Binding the acidic loops of flavodoxin

How does a small protein hold on to a surface made largely of loops, where acidic side chains lie among glycines and exposed aromatic rings? This site on flavodoxin asks a binder to cover nonpolar patches while finding partners for the polar groups it takes away from water.

Target sequence: MKTAVIYWSGTGNTEAMANAVAEGSGVTAVQVSSFEGDVSEFDALALGCPAMGAEELEDTEFEPFFSGIEGKISGKKIALFGSYDWGDGEWMRLWAERVKSAGAEIVNGEGLIANNTPDDEAIAKCRELGKKLV

Starting design, a 93-residue minibinder: SEEFFRRLVEFMERNVPLQEEMGLLTGEELAIAKNALERAKALYGKGDYEAPETQAEVKKVLKDYWNTVKAAGAWPSKEALKEFKEIIKHVEF

Modelled complex:
């Protein structure tokens, strides 16, 4: 099972989640701006992005990346994760709908979210999520 | 950036009075929105846009304004909501 963990993070909260997911999968998390591979190479993707402006994905780097791969993820196993501050998780619900509509399986159902700095429990859940992708 | 703070202040200077005039915000909700506007103006006038404390404070201003307006259902129009979303699109939410 070949797995990639790809993320965007502005404050470091989603980065902490991404590193924990990658630890669970036995890989190194890659910032979306540094990712040069072809997602068709991977059987599973863990994708991380915090909630941005009014419940949207980050729009300068992550949204173009995700939009560009939506046609290539049918049949893949996908894990979603990210941090938020004051929203209610709507960005993750909308994102999950896009992934399902693209024909991918979300291994964690609703995506994994953490409010602000992930605590030890959230980090442990990220690590367990990463184990599901191997 | 200065452009973000300017656009935020200009938006709120136009829309908070409109929210009051239309009766969309009243009482404590209006007071919260007016306070948020004055805080945004102070931050813009300070000019220290990239300082961590300025960034932290504007996020509190956004949180207070957004939560109050959303809870009251007080966006003056769909266009106003869309404009606000454009202003904050780069802010972690």
């Amino acid at each position: 099972m070949k797995t990639a963990v790809i993320y965007w993070s502005g404050t470091g909260n989603t980065e902490a989640m991404a590193n924990a997911v990658a630890e669970g999968s036995g890989v190194t998390a890659v910032q979306v701006s540094s990712f040069e591979g072809d997602v068709s190479e991977f059987d599973a993707l863990a994708l991380g992005c915090p909630a941005m402006g009014a419940e949207e994905l980050e729009d300068t780097e992550f949204e173009p990346f995700f939009s560009g791969i939506e046609g290539k993820i049918s049949g893949k196993k996908i894990a979603l994760f990210g941090s938020y501050d004051w929203g209610d998780g709507e960005w993750m619900r909308l994102w999950a709908e896009r992934v399902k509509s693209a024909g991918a399986e979300i291994v964690n159902g609703e995506g994994l979210i953490a409010n602000n700095t992930p605590d030890d429990e959230a980090i442990a859940k990220c690590r367990e999520l990463g184990k599901k992708l191997v | 950036s200065e452009e973000f703070f300017r656009r935020l202040v200009e938006f709120m200077e136009r829309n908070v009075p409109l929210q009051e005039e239309m009766g969309l915000l009243t009482g404590e909700e209006l007071a919260i929105a007016k306070n948020a506007l004055e805080r945004a103006k102070a931050l813009y006038g300070k000019g220290d846009y990239e300082a961590p404390e300025t960034q932290a404070e504007v996020k509190k201003v956004l949180k207070d304004y957004w939560n109050t307006v959303k809870a009251a259902g007080a966006w003056p129009s769909k266009e106003a909501l869309k404009e606000f979303k454009e202003i904050i699109k780069h802010v972690e939410f």

The structures and binding effects described here may be plausible, but all are computed rather than measured. Each round makes substitutions in the binder and compares the result with the baseline, the best design so far.

Round 1. Q: Will the target be bound less tightly after Lys63Glu/Lys85Arg/Glu92Ser? A: Yes, less tightly, by prediction. In the baseline, Lys63 on helix 3 pairs with target Asp85, Lys85 on helix 4 rests against target Ala54, and Glu92 in the tail hydrogen-bonds to target Thr11. The variant has no reliable placement. Facing an aspartate with glutamate could cause repulsion, but the three effects cannot be separated.

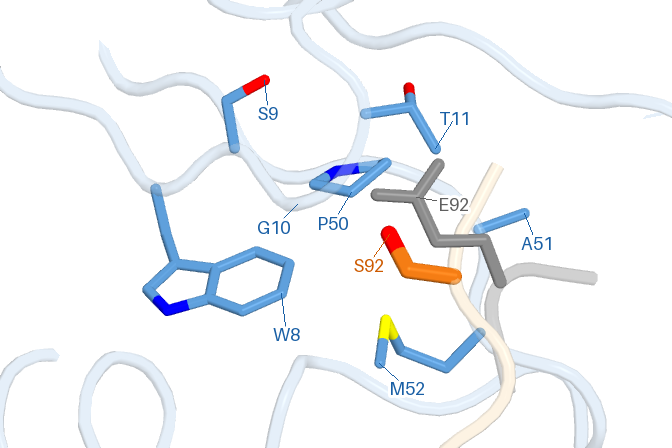
Glu92Ser near target Thr11, Pro50 and Met52, with the old side chain gray, the new one orange and target residues blue. The close-ups each come from a single predicted structure, whose polar contacts are dashed; the text goes by what most predictions agree on, which may be fewer bonds.

Round 2. Q: Would the binder bind better or worse after Lys59Phe/His90Thr/Phe93Tyr? A: Worse, the prediction says. Lys59 on helix 3 gives up the charge that pairs with target Asp85, and tail residue His90 loses the ring that hydrogen-bonds to target Asp59. The terminal Phe93, nestled between the target loops carrying Met52 and Trp86, gains a hydroxyl. Without a dependable structure, the cause stays open.

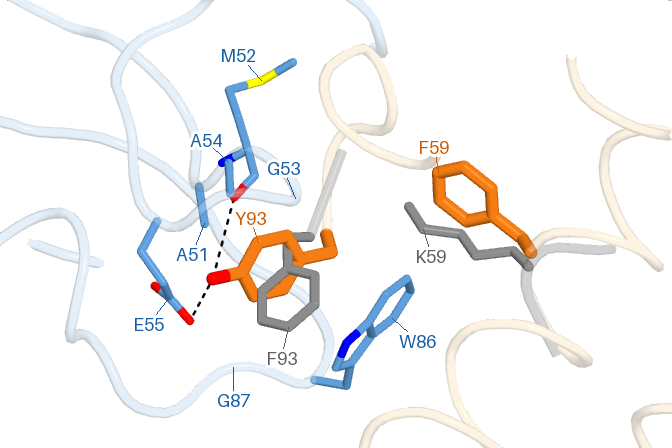
Phe93Tyr and Lys59Phe, with target Ala51 to Glu55, Trp86 and Gly87.

Round 3. Q: Could Ile88Thr cost the binder some of its grip on the target? A: No, the predicted grip stays about as before. Ile88 on helix 4 lies against target Gly53, whereas the smaller threonine only grazes Gly53 and Ala54. Binder Lys85 gains a salt bridge to target Glu56, while Phe93 loses its packing against target Gly87. These shifts may cancel, and the substitution is not kept.

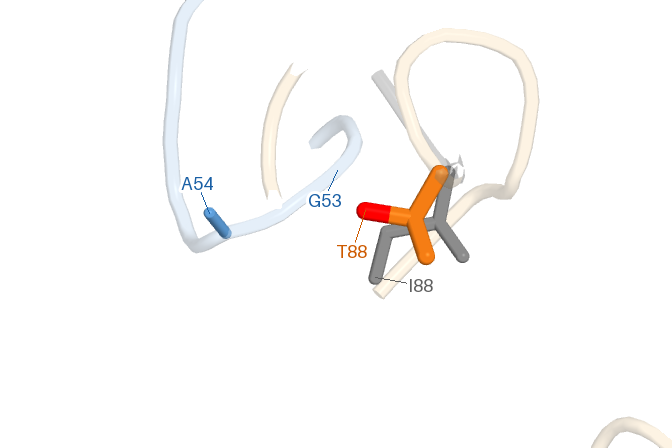
Ile88Thr beside target Gly53 and Ala54.

Round 4. Q: For binding to the target, is the Glu92Phe variant an upgrade or a downgrade? A: A predicted downgrade. Glu92 hydrogen-bonds to target Thr11 and lies along Pro50 and Met52. Phenylalanine adds bulk and cannot make that side-chain bond. Its position is uncertain, but this single substitution suggests that nonpolar contact alone does not satisfy the pocket.

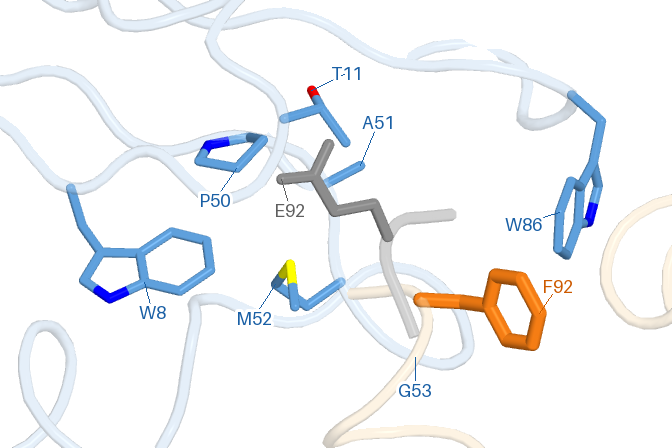
Glu92Phe, overlaid on the baseline pose, near target Trp8, Thr11, Pro50 and Met52.

Round 5. Q: How does Leu62Asp/Lys85Arg/Glu92Asp change affinity for the target? A: It is predicted to lower it. Leu62 on helix 3 covers part of target Trp86, a job poorly suited to a charged aspartate. Asp92 keeps its charge but may fall short of target Thr11, and Arg85 alters the side chain beside target Ala54. No trustworthy complex emerges to test these ideas.

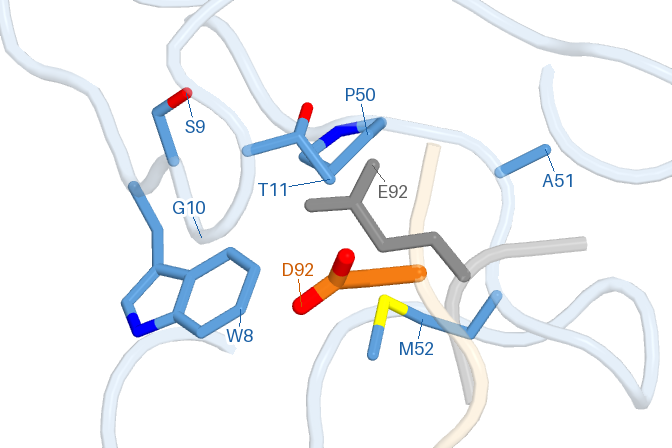
Glu92Asp with target Trp8 to Thr11 and Pro50 to Met52.

Round 6. Q: Will the target be bound less tightly after Lys85Tyr? A: Yes, weaker binding is expected. Lys85 touches target Ala54, in a loop that also carries acidic residues. A flexible, positive side chain may suit that setting better than a rigid ring, although the tyrosine cannot be placed with confidence.

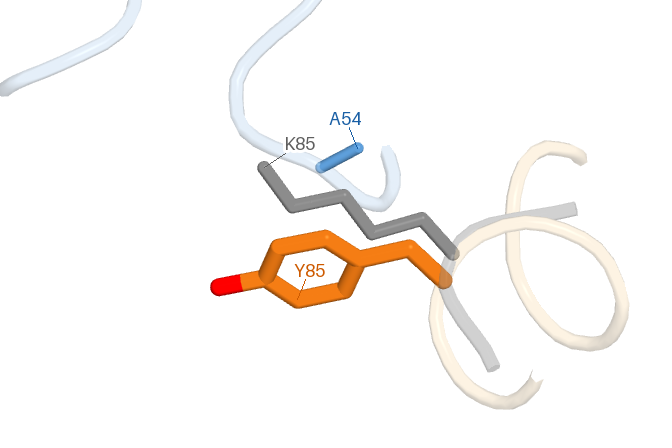
Lys85Tyr beside target Ala54.

Round 7. Q: Would the binder bind better or worse after Trp66Thr? A: Worse, as modelled. From helix 3, Trp66 spans target Ala54 and Trp86, touching two loops at once. Threonine is probably too short to do the same, though the variant's arrangement is unresolved.

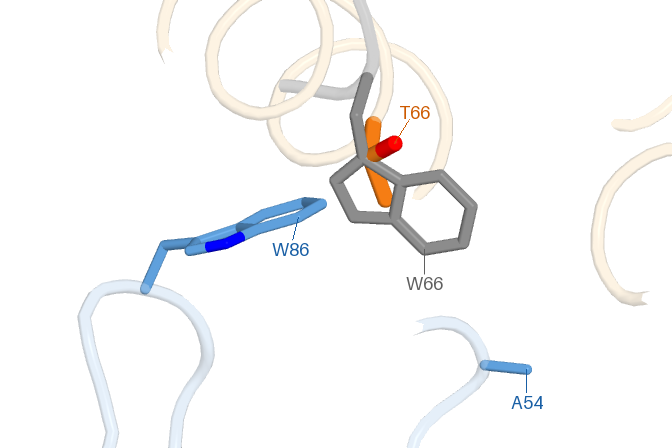
Trp66Thr with target Ala54 and Trp86.

Round 8. Q: Could Leu62Pro/Val91Phe/Glu92Asp cost the binder some of its grip? A: Yes, the computed grip loosens. Proline replaces a leucine that touches target Trp86, and it may distort helix 3. In the tail, a ring could crowd the backbone hydrogen bond from Val91 to target Gly53, while Asp92 has less reach toward target Thr11. No clear binding mode is found, and any of these could contribute.

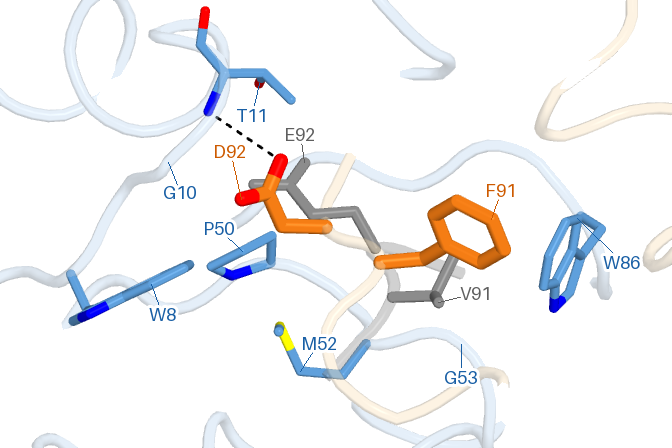
Glu92Asp and Val91Phe near target Thr11, Met52, Gly53 and Trp86.

Round 9. Q: For binding, is Leu62Ala/Lys63Thr/Val91Ser an upgrade or a downgrade? A: A downgrade, by prediction. Leu62 and Lys63 both lean on target Trp86, so shortening them plausibly uncovers that ring, besides removing the charge paired with target Asp85. Ser91 could in principle keep the backbone bond to target Gly53, but the model is too uncertain to tell.

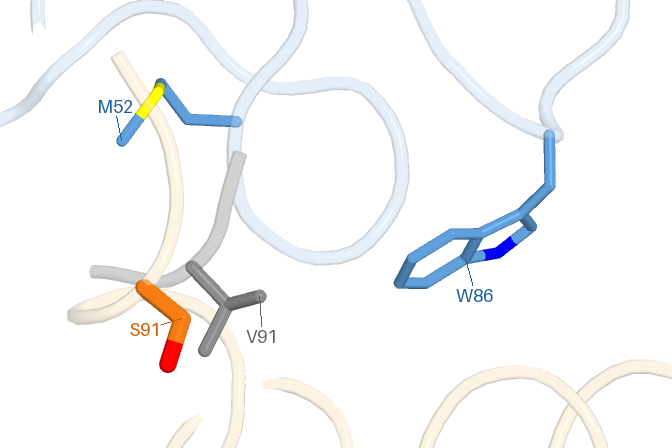
Val91Ser, overlaid on the baseline pose, with target Met52 and Trp86.

Round 10. Q: How does Trp66Tyr/Lys89His/Phe93Val change affinity for the target? A: It is predicted to raise it greatly, and this variant becomes the baseline. Tyr66 still spans target Ala54 and Trp86, and now also touches Gly87 and hydrogen-bonds to Glu55, a natural partner for a hydroxyl. On helix 4, Lys89 hardly reaches the target, whereas His89 rests against target Asp59 and hydrogen-bonds to it. Val93 sits against target Tyr84, Asp85 and Trp86, without the backbone bonds Phe93 makes. Elsewhere, binder Asn67 bonds to the backbone of target Gly87, and Lys70 pairs with target Glu55 while nearing the like-charged Arg93. Binder Lys59 loses its salt bridge. Better-matched polar contacts may explain the gain, but this round cannot divide the credit.

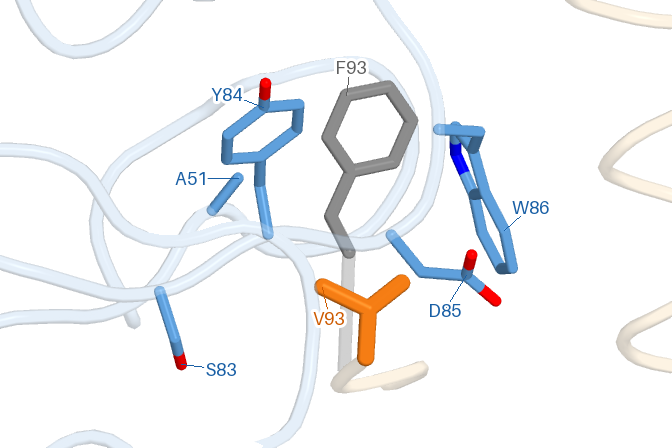
Phe93Val near target Tyr84, Asp85 and Trp86, with the earlier binder overlaid on the variant's pose.

Round 11. Q: Will the target be bound less tightly after Lys70Arg/His90Leu/Glu92Ala? A: Yes, far less tightly, according to the prediction. Lys70 on helix 3 pairs with target Glu55, Asp88 and Glu90, while His90 only brushes target Met52. Glu92 now hydrogen-bonds to the backbone of target Gly10 and Thr11 as well as the Thr11 side chain. Losing that carboxylate is a reasonable suspect, but three substitutions and no settled structure leave it unproven.

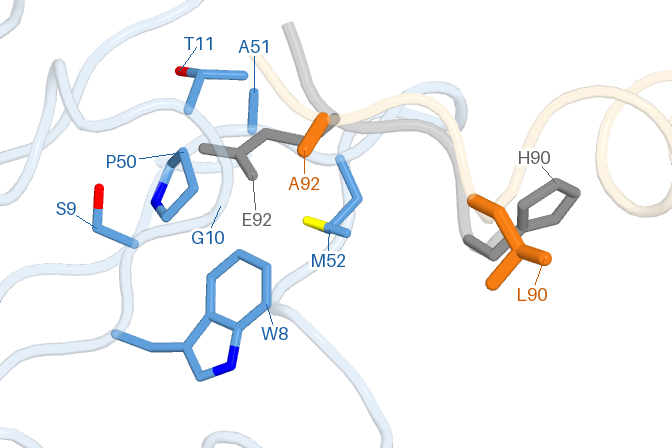
Glu92Ala and His90Leu near target Gly10, Thr11 and Met52.

Round 12. Q: Would the binder bind better or worse after His89Lys? A: Much worse, as computed. This reversal isolates one part of round 10 and shows that His89 matters in this baseline. The variant cannot be docked convincingly. Since lysine is positive and target Asp59 negative, histidine's shape and hydrogen-bond geometry seem to count for more than charge alone.

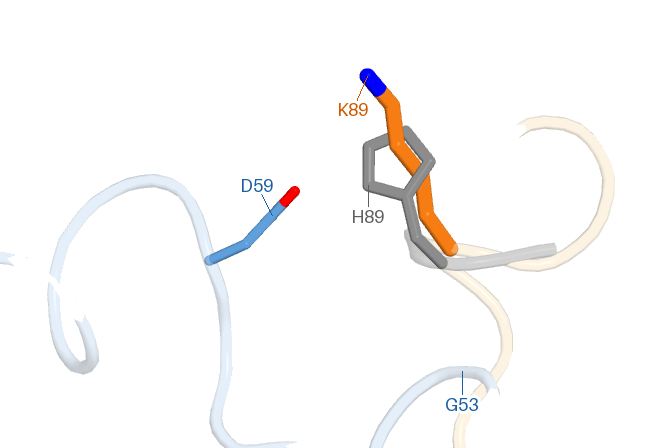
His89Lys beside target Gly53 and Asp59.

Round 13. Q: Could Lys59Arg/Asn67Thr/Lys85Phe cost the binder some of its grip? A: Yes, the modelled grip loosens. Arg59 trades contact with target Trp86 for a salt bridge to Asp85. Thr67 touches target Trp86 but drops the bond to Gly87, and Phe85 stays against target Ala54. Although Val93 gains backbone bonds to target Asp85, Trp86 and Gly87, Tyr66 loses its hold on target Ala54 and Glu55. The new contacts apparently fail to repay those losses.

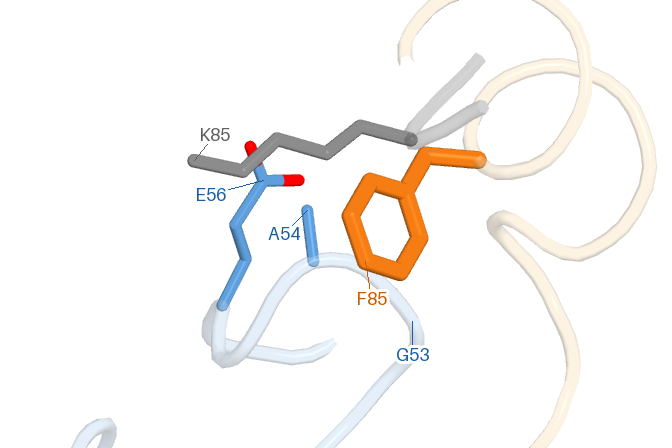
Lys85Phe with target Gly53, Ala54 and Glu56.

Round 14. Q: For binding, is Tyr66Glu an upgrade or a downgrade? A: A large predicted downgrade. The substitution removes the ring between target Ala54 and Trp86 and brings a negative charge toward target Glu55. No credible pose results, but lost packing would fit both this outcome and that of Trp66Thr, with repulsion a possible added cost.

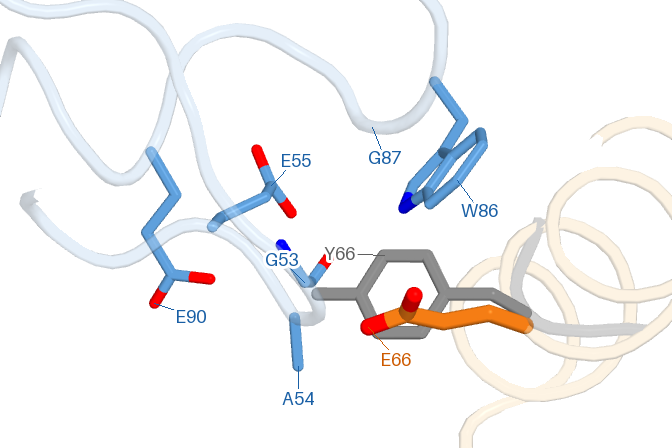
Tyr66Glu, overlaid on the baseline pose, near target Ala54, Glu55 and Trp86.

Round 15. Q: How does Ile88Thr change affinity in the present baseline? A: It is expected to raise it, and the substitution is carried forward. Isoleucine presses against target Gly53 and Ala54, which threonine only skims. Binder Phe84 now reaches target Ala54 and Lys85 reaches target Glu56, while Glu92 loses contact with target Trp8. A smaller residue may let its helix 4 neighbours settle against the loop. The same substitution is neutral in round 3, so its value depends on its surroundings.

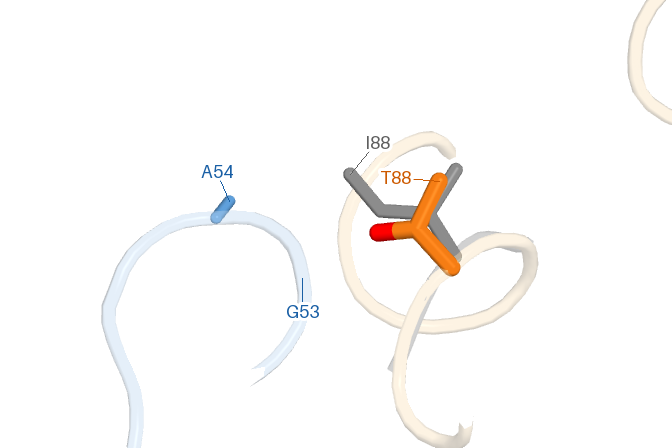
Ile88Thr next to target Gly53 and Ala54.

Round 16. Q: Will the target be bound less tightly after Lys59Tyr/His89Lys/Glu92Tyr? A: Yes, far weaker binding is predicted. The variant alters a neighbour of target Trp86, removes the histidine at target Asp59 and takes the carboxylate away from target Gly10 and Thr11. Its geometry is uncertain, but round 12 suggests that His89Lys alone could be enough.

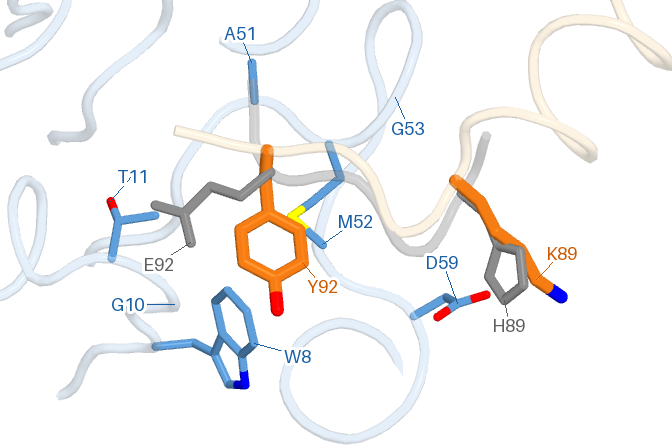
Glu92Tyr and His89Lys with target Gly10, Thr11, Met52 and Asp59.

Round 17. Q: Would the binder bind better or worse after Leu62Ile/His89Lys/Val91Met? A: Far worse, the model indicates. Ile62 and Met91 both stay against target Trp86, and Met91 keeps the backbone bond to target Gly53. Lys89, however, scarcely meets target Asp59, and Lys63 loses its packing against target Asp85. The missing histidine bond is the likeliest cause, in keeping with round 12.

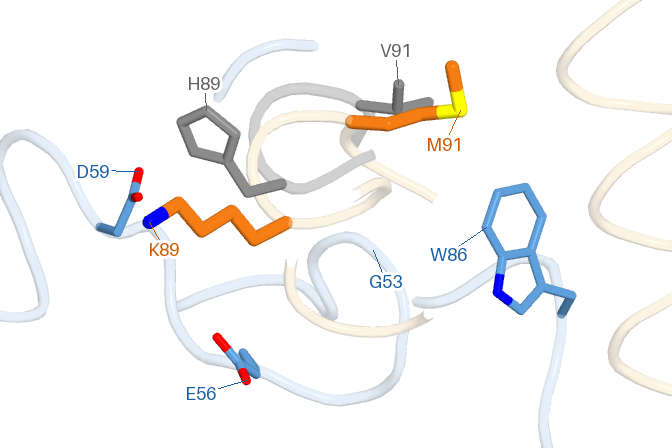
Val91Met and His89Lys with target Gly53, Glu56, Asp59 and Trp86.

Round 18. Q: Could Lys59Leu/Phe84Leu/Val91Arg cost the binder some of its grip? A: Yes, the predicted grip loosens sharply. Lys59 and Val91 both touch target Trp86, and Phe84 touches target Ala54. A long, charged arginine may not fit valine's space, and Leu84 may lack reach, but no firm structure is available to distinguish these effects.

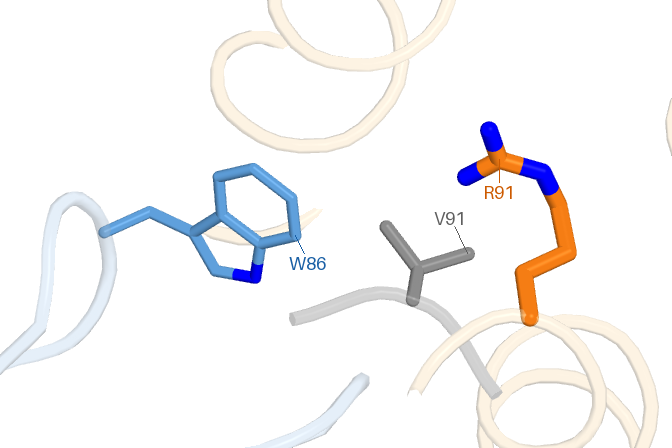
Val91Arg, overlaid on the baseline pose, beside target Trp86.

Round 19. Q: For binding, is Tyr66Val/Asn67Ala/Glu92Leu an upgrade or a downgrade? A: A steep downgrade, as computed. Tyr66, Asn67 and Glu92 hydrogen-bond to target Glu55, Gly87 and the Thr11 loop respectively, and none of the replacement side chains can do so. The variant's placement is doubtful, and the loss may be shared among all three.

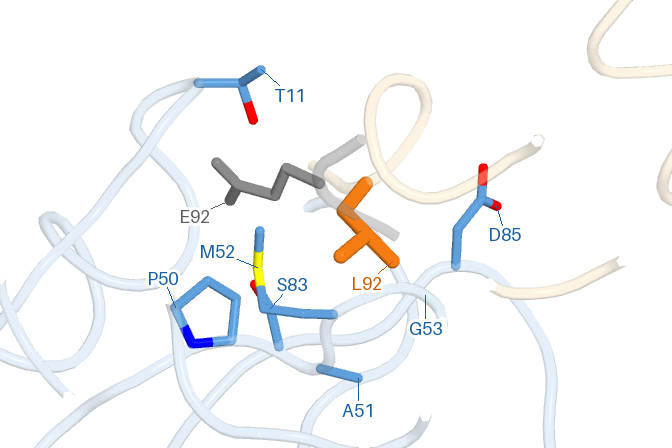
Glu92Leu near target Thr11, Pro50, Met52 and Asp85.

The best design overall is that of round 15, carrying Trp66Tyr/Ile88Thr/Lys89His/Phe93Val. It is predicted to bind far better than the start, and its interface is modelled with confidence.

Final sequence: SEEFFRRLVEFMERNVPLQEEMGLLTGEELAIAKNALERAKALYGKGDYEAPETQAEVKKVLKDYYNTVKAAGAWPSKEALKEFKEITHHVEV

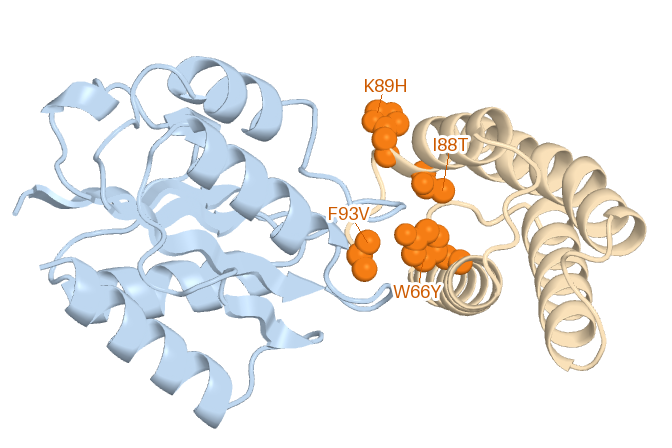
The whole final complex, with the target pale blue, the binder pale orange and the side chains that differ from the start as orange spheres.

What does this target want from a binder? The predictions favor side chains that combine close packing with a well-aimed hydrogen bond: tyrosine at 66 between target Ala54 and Trp86 and bonded to Glu55, histidine at 89 against target Asp59, and glutamate at 92 reaching target Gly10 and Thr11. Single substitutions support the importance of each position. With these in place, they also favor the smaller threonine over isoleucine at 88.

The evidence elsewhere comes mostly from combined substitutions. In the favored design, binder Lys59, Leu62, Lys63, Val91 and Val93 surround target Trp86, Lys63 and Lys70 pair with target acids, Asn67 bonds to target Gly87, and Phe84 and Lys85 rest on target Ala54. The predictions argue against small or acidic residues at 66, lysine at 89, aromatic rings at 85 and every tested replacement for Glu92. Even on this acidic surface, they suggest that positive charge is no substitute for a side chain that fits.